The binder covered a patch of NleH, a type III secretion effector from Enterobacteriaceae, where a largely polar helix face lies beside loops bearing aromatic and aliphatic side chains.

Target sequence: MQLLAGNVIGKGGNAVVYEDAEDATKVLKMFTTSQSNEEVTNEVRCFNQYYGAGSAEKIYGDNGDIIGIRMNKINGESLFNISSLPVQAEHAIYDMFDRLEQKGILFIDTTETNVLYDRVRNEFNPIDISSYNVSDRSWSESQIMQSYHGGKQDLISVVLSKI

Starting minibinder, 73 residues: SIAKPFLKGYKKYLKLKLREMGLTEENIDKLISAVEKVLEDYAEGKVTPDELDEVAEEFDKRAEELQERQRRQ

Here is the predicted structure of the unmutated complex.
Amino acid sequence: MQLLAGNVIGKGGNAVVYEDAEDATKVLKMFTTSQSNEEVTNEVRCFNQYYGAGSAEKIYGDNGDIIGIRMNKINGESLFNISSLPVQAEHAIYDMFDRLEQKGILFIDTTETNVLYDRVRNEFNPIDISSYNVSDRSWSESQIMQSYHGGKQDLISVVLSKI
Amino acid sequence: SIAKPFLKGYKKYLKLKLREMGLTEENIDKLISAVEKVLEDYAEGKVTPDELDEVAEEFDKRAEELQERQRRQ
Repeated sequence: MQLLAGNVIGKGGNAVVYEDAEDATKVLKMFTTSQSNEEVTNEVRCFNQYYGAGSAEKIYGDNGDIIGIRMNKINGESLFNISSLPVQAEHAIYDMFDRLEQKGILFIDTTETNVLYDRVRNEFNPIDISSYNVSDRSWSESQIMQSYHGGKQDLISVVLSKI
Repeated sequence: SIAKPFLKGYKKYLKLKLREMGLTEENIDKLISAVEKVLEDYAEGKVTPDELDEVAEEFDKRAEELQERQRRQ
């Protein structure tokens, strides 16, 4: 196997994120709990949909199970760790949502830990991208869009509170 | 699973709507608390979208009643 993990750069509830020891432009998100193939496929699809084809790929174990995702290293500092933002950050957070929406992504987990701020470029960059699916008949489209609006406005308010 | 993100987002949506109506934070908290269990059940697939719509209609009605009471005081 060509994949070698470097230093740990983050931890989530179901994964550990490592530097890719072979390519400094990549990270390895390695699952610590069992993940459904469908959920991982959707995560890879959304990441590639937003950042471009080839930005993320599944990592398979010896038995064919999906054990992680190899993806582009995303620039920025976690919004959770930022206490003060410049005034132009207001424009940047609206731009992030506009870009997600233009690509058909109704960003689900709009938390401070899932968004990085690149201060040099004045850009907010999402890192755990998944989307509501309004075509899923298990959920009301109206209720999904209402929940999406609530989460979106909450994250915008967090950004504004730090300006 | 979208259960936890849905619940978080939907509660925020409801709070935004109630604030736009001018309700006090105390009344907002009471209304949200009254529907919290049904929202949790919906997020877990135990309540249908139609059943949630019925709860939402009653929620809106109660919110309007509280708004009117606040305005008269």

The binder's first helix ran along the target helix from Q143 to D154 and reached target loop residues I108, Y132 and W139. Its second and third helices met the target around W139, S140 and Q143. All structures and binding effects described here came from computation, not measurement.

## Design 1: G9L

The binder was altered by G9L, and its predicted grip loosened drastically. G9, in the first helix, had only grazed target Q146, S147, G150 and G151. The leucine variant could not be placed reliably, perhaps because a branched hydrocarbon did not fit where the helices passed so close.

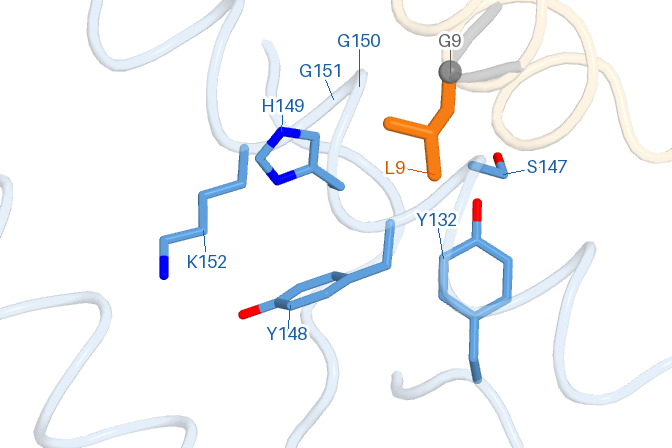
G9L laid onto the earlier pose, with the old residue gray, the new one orange and target Y132 and S147 to K152 blue. These views use one predicted model apiece and draw its polar contacts as dashes; the text follows the consensus of the predictions, so the two can differ.

## Design 2: P5L

Binding was computed for P5L, which helped greatly. Proline had rested against target I108, whereas leucine reached D109 as well. Elsewhere, binder I2, F6 and A43 gained contacts with the target loops, while P49 and D53 lost hydrogen bonds to target Q143. Leucine probably covered the loop better and may also have favored a regular first helix. This design became the running best.

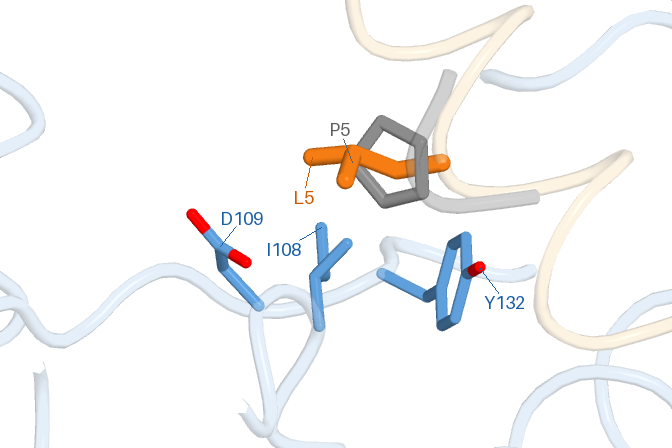
P5L with target I108, D109 and Y132.

## Design 3: A43N

Compared with the running best, A43N was predicted to reduce affinity. In the second helix, A43 had hydrogen-bonded to target W139 through its backbone. Asparagine both bonded to and lay against W139, but binder Y10 lost its packing with target Q143 and S147, and binder I2 left target R137. The local gain may have come at the first helix's expense.

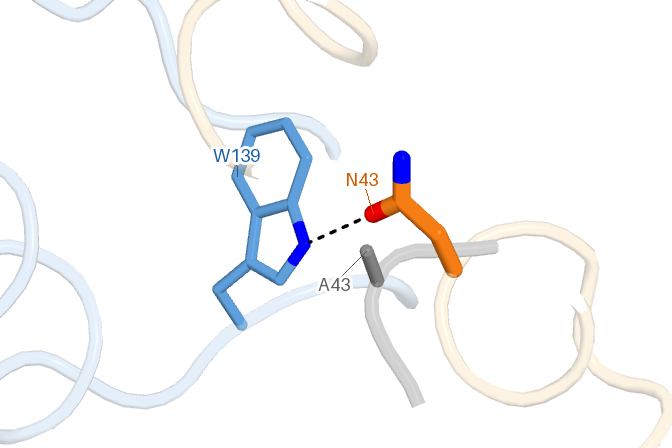
A43N beside target W139.

## Design 4: Y10N

In silico, the Y10N variant's affinity fell far below that of the running best. This first-helix tyrosine had lain across target Q143, Q146 and S147 and hydrogen-bonded to Q146. No dependable complex emerged with asparagine, which can form hydrogen bonds but presumably lacked the ring's reach and surface.

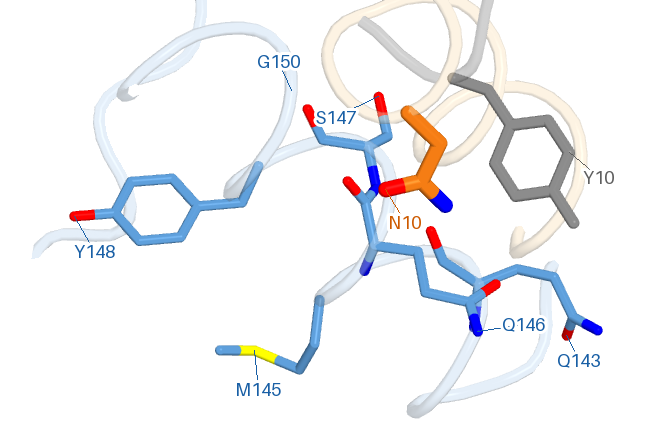
Y10N laid onto the earlier pose, near target Q143, Q146 and S147.

## Design 5: F6S

In a word, the prediction for F6S was worse, and by a wide margin. From the first helix, F6 had nestled among target Y132, W139, Q143, I144 and S147, bridging loop and helix. The serine variant found no convincing position, probably because a small hydroxyl side chain left that hollow empty.

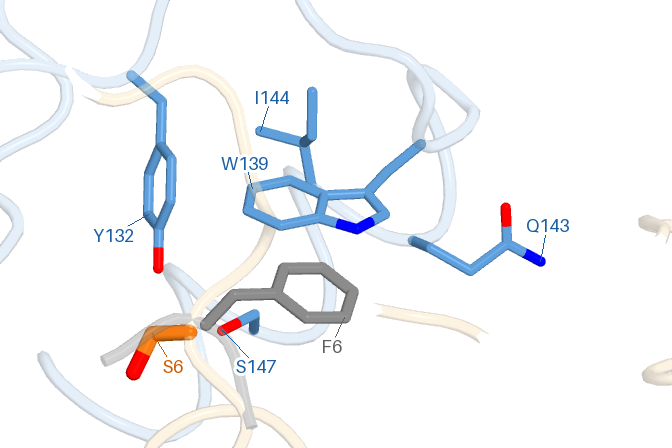
F6S laid onto the earlier pose, with target Y132, W139, Q143, I144 and S147.

## Design 6: K8L

With K8L, the binder's modelled hold became much weaker. K8 had merely brushed target T111, while leucine made no lasting contact and the binder sat differently. So marginal a contact does not explain the loss, though a new hydrophobic patch at the interface edge might have encouraged another orientation.

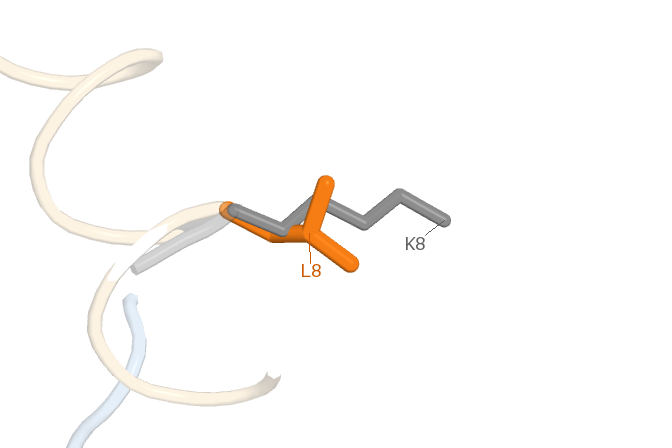
K8L with the old binder laid onto the new pose and no target residue near enough to draw.

## Design 7: F6N

Binding was evaluated for F6N, which hurt it badly in the prediction. Where phenylalanine had fitted against target Y132, W139 and I144, asparagine yielded no trustworthy arrangement. It is larger than serine, but a polar amide was apparently no substitute for the ring either.

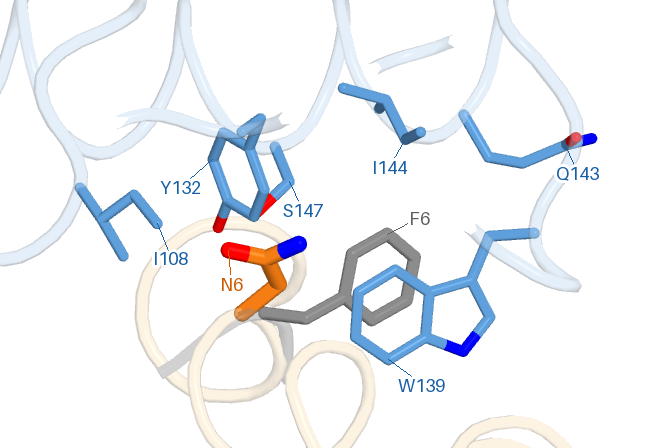
F6N laid onto the earlier pose, among target I108, Y132, W139, Q143, I144 and S147.

## Design 8: Y10K

Y10K was predicted to cut affinity sharply relative to the running best. Tyrosine had covered target Q143, Q146 and S147, but with lysine the binder's placement was uncertain. Taken with Y10N, this suggested that neither length nor polarity could replace a flat ring lying along the target helix.

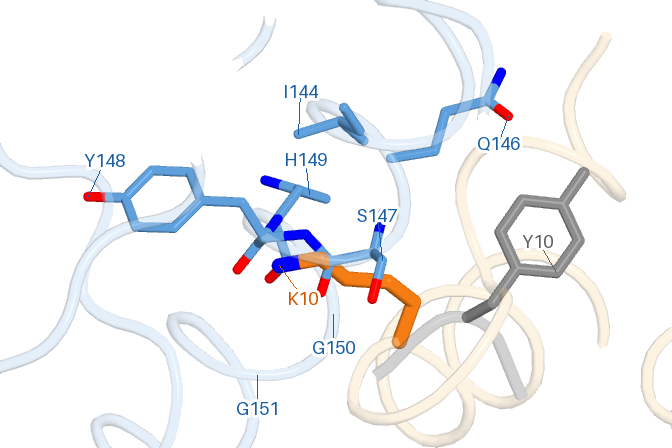
Y10K laid onto the earlier pose, with target I144 and Q146 to G151.

## Design 9: A43I

The A43I variant's computed affinity declined relative to the running best. Alanine's backbone hydrogen bond to target W139 disappeared, and isoleucine made no persistent contact. Binder A3 picked up W139, but binder Y10 and Y42 stopped packing against target Q143. As with asparagine, extra bulk here seemed to disturb the seating of other residues.

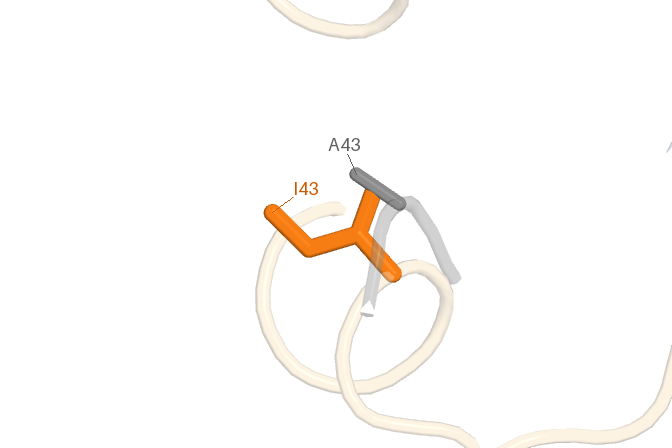
A43I with the old binder laid onto the new pose and no target residue in drawing range.

## Design 10: G9N

The predicted verdict on G9N, in a word, was better. Where glycine had skimmed the surface, asparagine packed against target S147 and G151 and hydrogen-bonded to target Y132 and the backbone of I108. Binder P49 and D53 also regained contact with target S140 and Q143, respectively. Unlike leucine, an amide could evidently satisfy the polar groups lining this narrow space. G9N joined P5L in the running best.

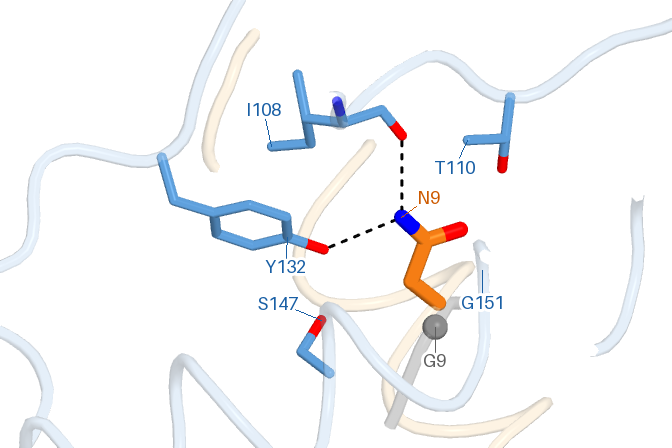
G9N with target I108, T110, Y132, S147 and G151.

## Design 11: I2P

The binder was altered by I2P, leaving its predicted grip about as it was. Isoleucine had leaned on target I108 and W139, while proline only glanced off these and E39. That packing apparently mattered little, and proline is usually easy to accommodate at the start of a helix. The mutation was not kept.

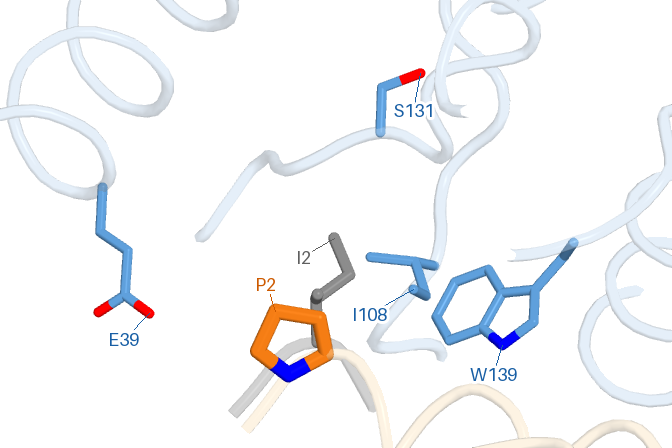
I2P with target E39, I108, S131 and W139.

## Design 12: I2Y

Binding was modelled for I2Y, which neither clearly helped nor hurt. Tyrosine traded isoleucine's contacts with target I108 and W139 for packing against S130. With such different side chains faring alike, binder position 2 looked permissive, and isoleucine stayed.

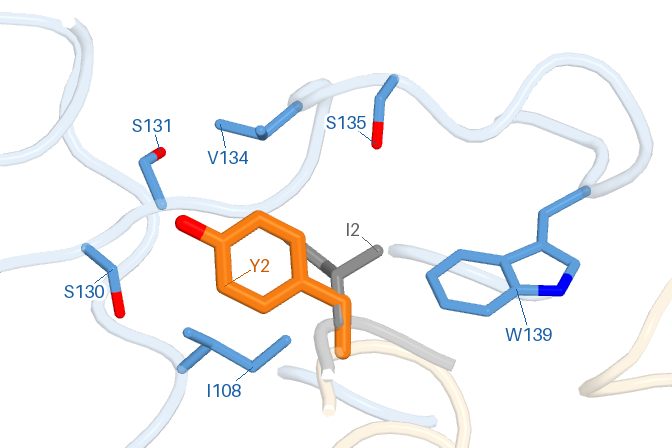
I2Y near target I108, S130 and W139.

## Design 13: Y13F

Against the running best, Y13F was predicted to roughly preserve affinity. Removing the hydroxyl cost a hydrogen bond to target Q146, but the ring still lay against Q146 and H149. The packing was probably what counted, since a surface hydrogen bond must compete with water. Tyrosine was retained.

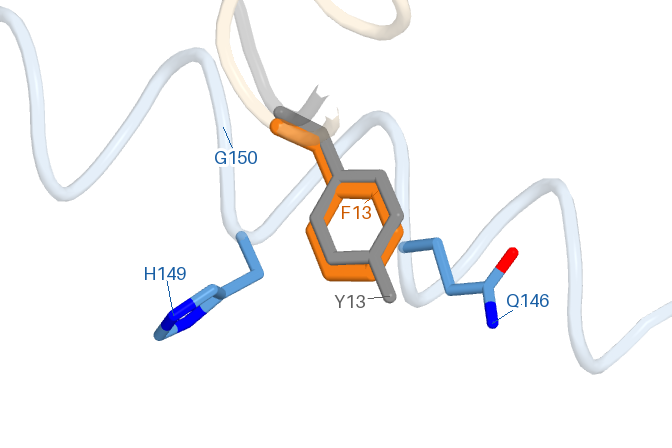
Y13F with target Q146, H149 and G150.

## Design 14: N9A

In silico, the N9A variant's affinity dropped steeply from the running best. Alanine had no amide to offer target Y132 or the I108 backbone, and no credible bound structure resulted. Glycine had supported a complex without those bonds, so a side chain here may be worth its space only if it supplies polar partners.

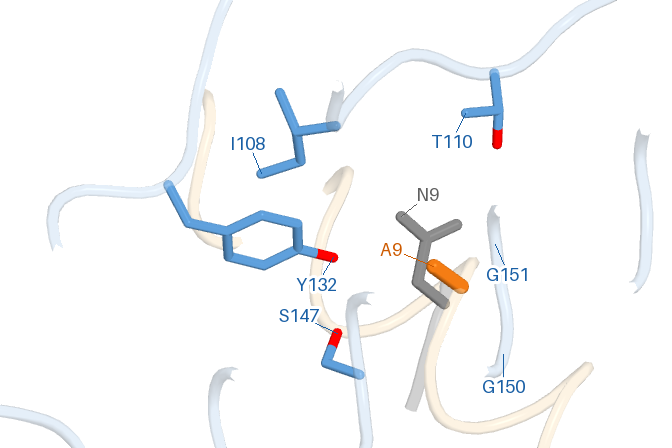
N9A laid onto the earlier pose, near target I108, Y132, S147 and G151.

## Design 15: L5K

If I had to sum up the prediction for L5K in a word, it would be neutral. Lysine kept leucine's packing against target I108 and D109 and added a salt bridge to D109, while binder F6 lost touch with target I144. Its aliphatic stem likely stood in for leucine, with no net reward for the charge. Leucine stayed.

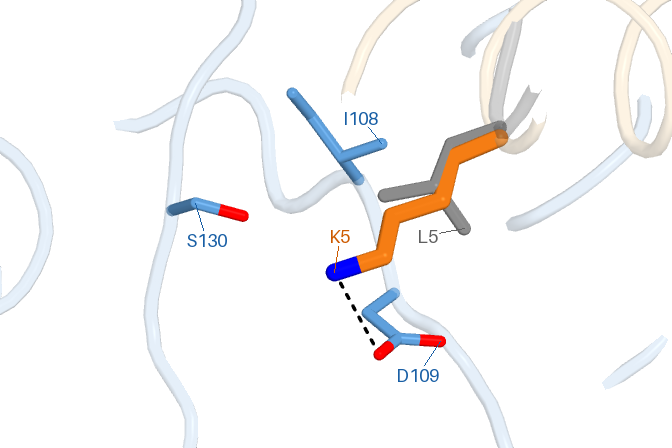
L5K with target I108, D109 and S130.

## Design 16: K12R

Introducing K12R left the binder's expected hold essentially unchanged. Like lysine, arginine lay against target G150 and D154 and formed a salt bridge with D154. Either long, positive side chain seemed to suit this acidic spot, and the running best kept lysine.

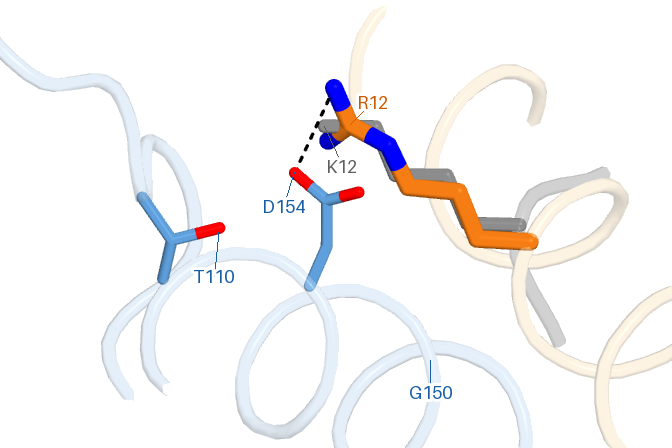
K12R with target T110, G150 and D154.

## Design 17: F6Q

Binding was computed for F6Q, which hurt severely. Glutamine still touched target Y132 and W139 and kept the backbone bond to S147, but no longer packed against Q143, I144 or S147. Binder Y10 gained contact with W139, while binder Y42 and A43 lost hydrogen bonds to that target loop. The phenyl ring may therefore have helped seat the second helix too.

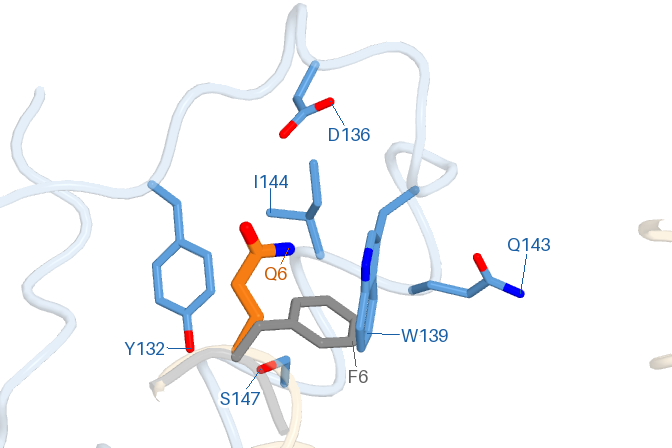
F6Q with target Y132, D136, W139, Q143, I144 and S147.

## Design 18: L7V

Compared with the running best, L7V was predicted to enhance affinity. Neither side chain at this first-helix position touched the target consistently. Binder P49 regained its backbone hydrogen bond to target Q143, while binder F6 lost target I144 and binder Y42 lost a backbone bond to target W139. These shifts do not readily explain the gain, which may have arisen within the binder's own packing. L7V was carried forward.

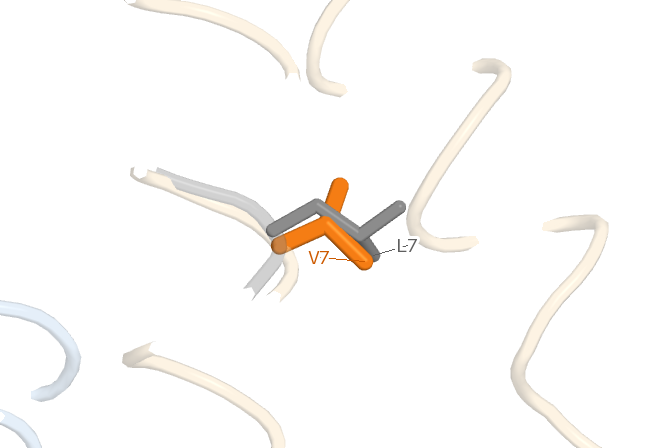
L7V, with no target residue close enough to show.

## The best design and what the target favors

The best design combined P5L, L7V and G9N, and was predicted to bind far better than the start.

Final sequence: SIAKLFVKNYKKYLKLKLREMGLTEENIDKLISAVEKVLEDYAEGKVTPDELDEVAEEFDKRAEELQERQRRQ

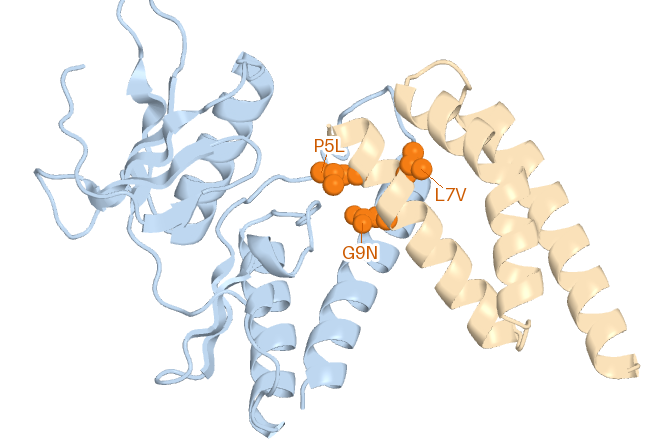
The final complex, with the target pale blue, the binder pale orange and the mutated side chains as orange spheres.

The predictions favored an interface carried by the binder's first helix. At its center were phenylalanine at 6 against target W139 and the adjacent helix, asparagine at 9 bonding to target Y132 and the I108 backbone, and tyrosine at 10 across target Q146 and S147. Around these, the models preferred leucine or lysine to proline at 5, and accepted either lysine or arginine at 12 and either tyrosine or phenylalanine at 13. Position 2 tolerated variety, and valine outdid leucine at 7. Binder Y42, P49, L52 and D53 gathered around target Q143, though none was varied.

The changes to avoid, by these predictions, were polar replacements for the rings at binder positions 6 and 10, nonpolar side chains at 9, leucine in place of K8, and added bulk at A43.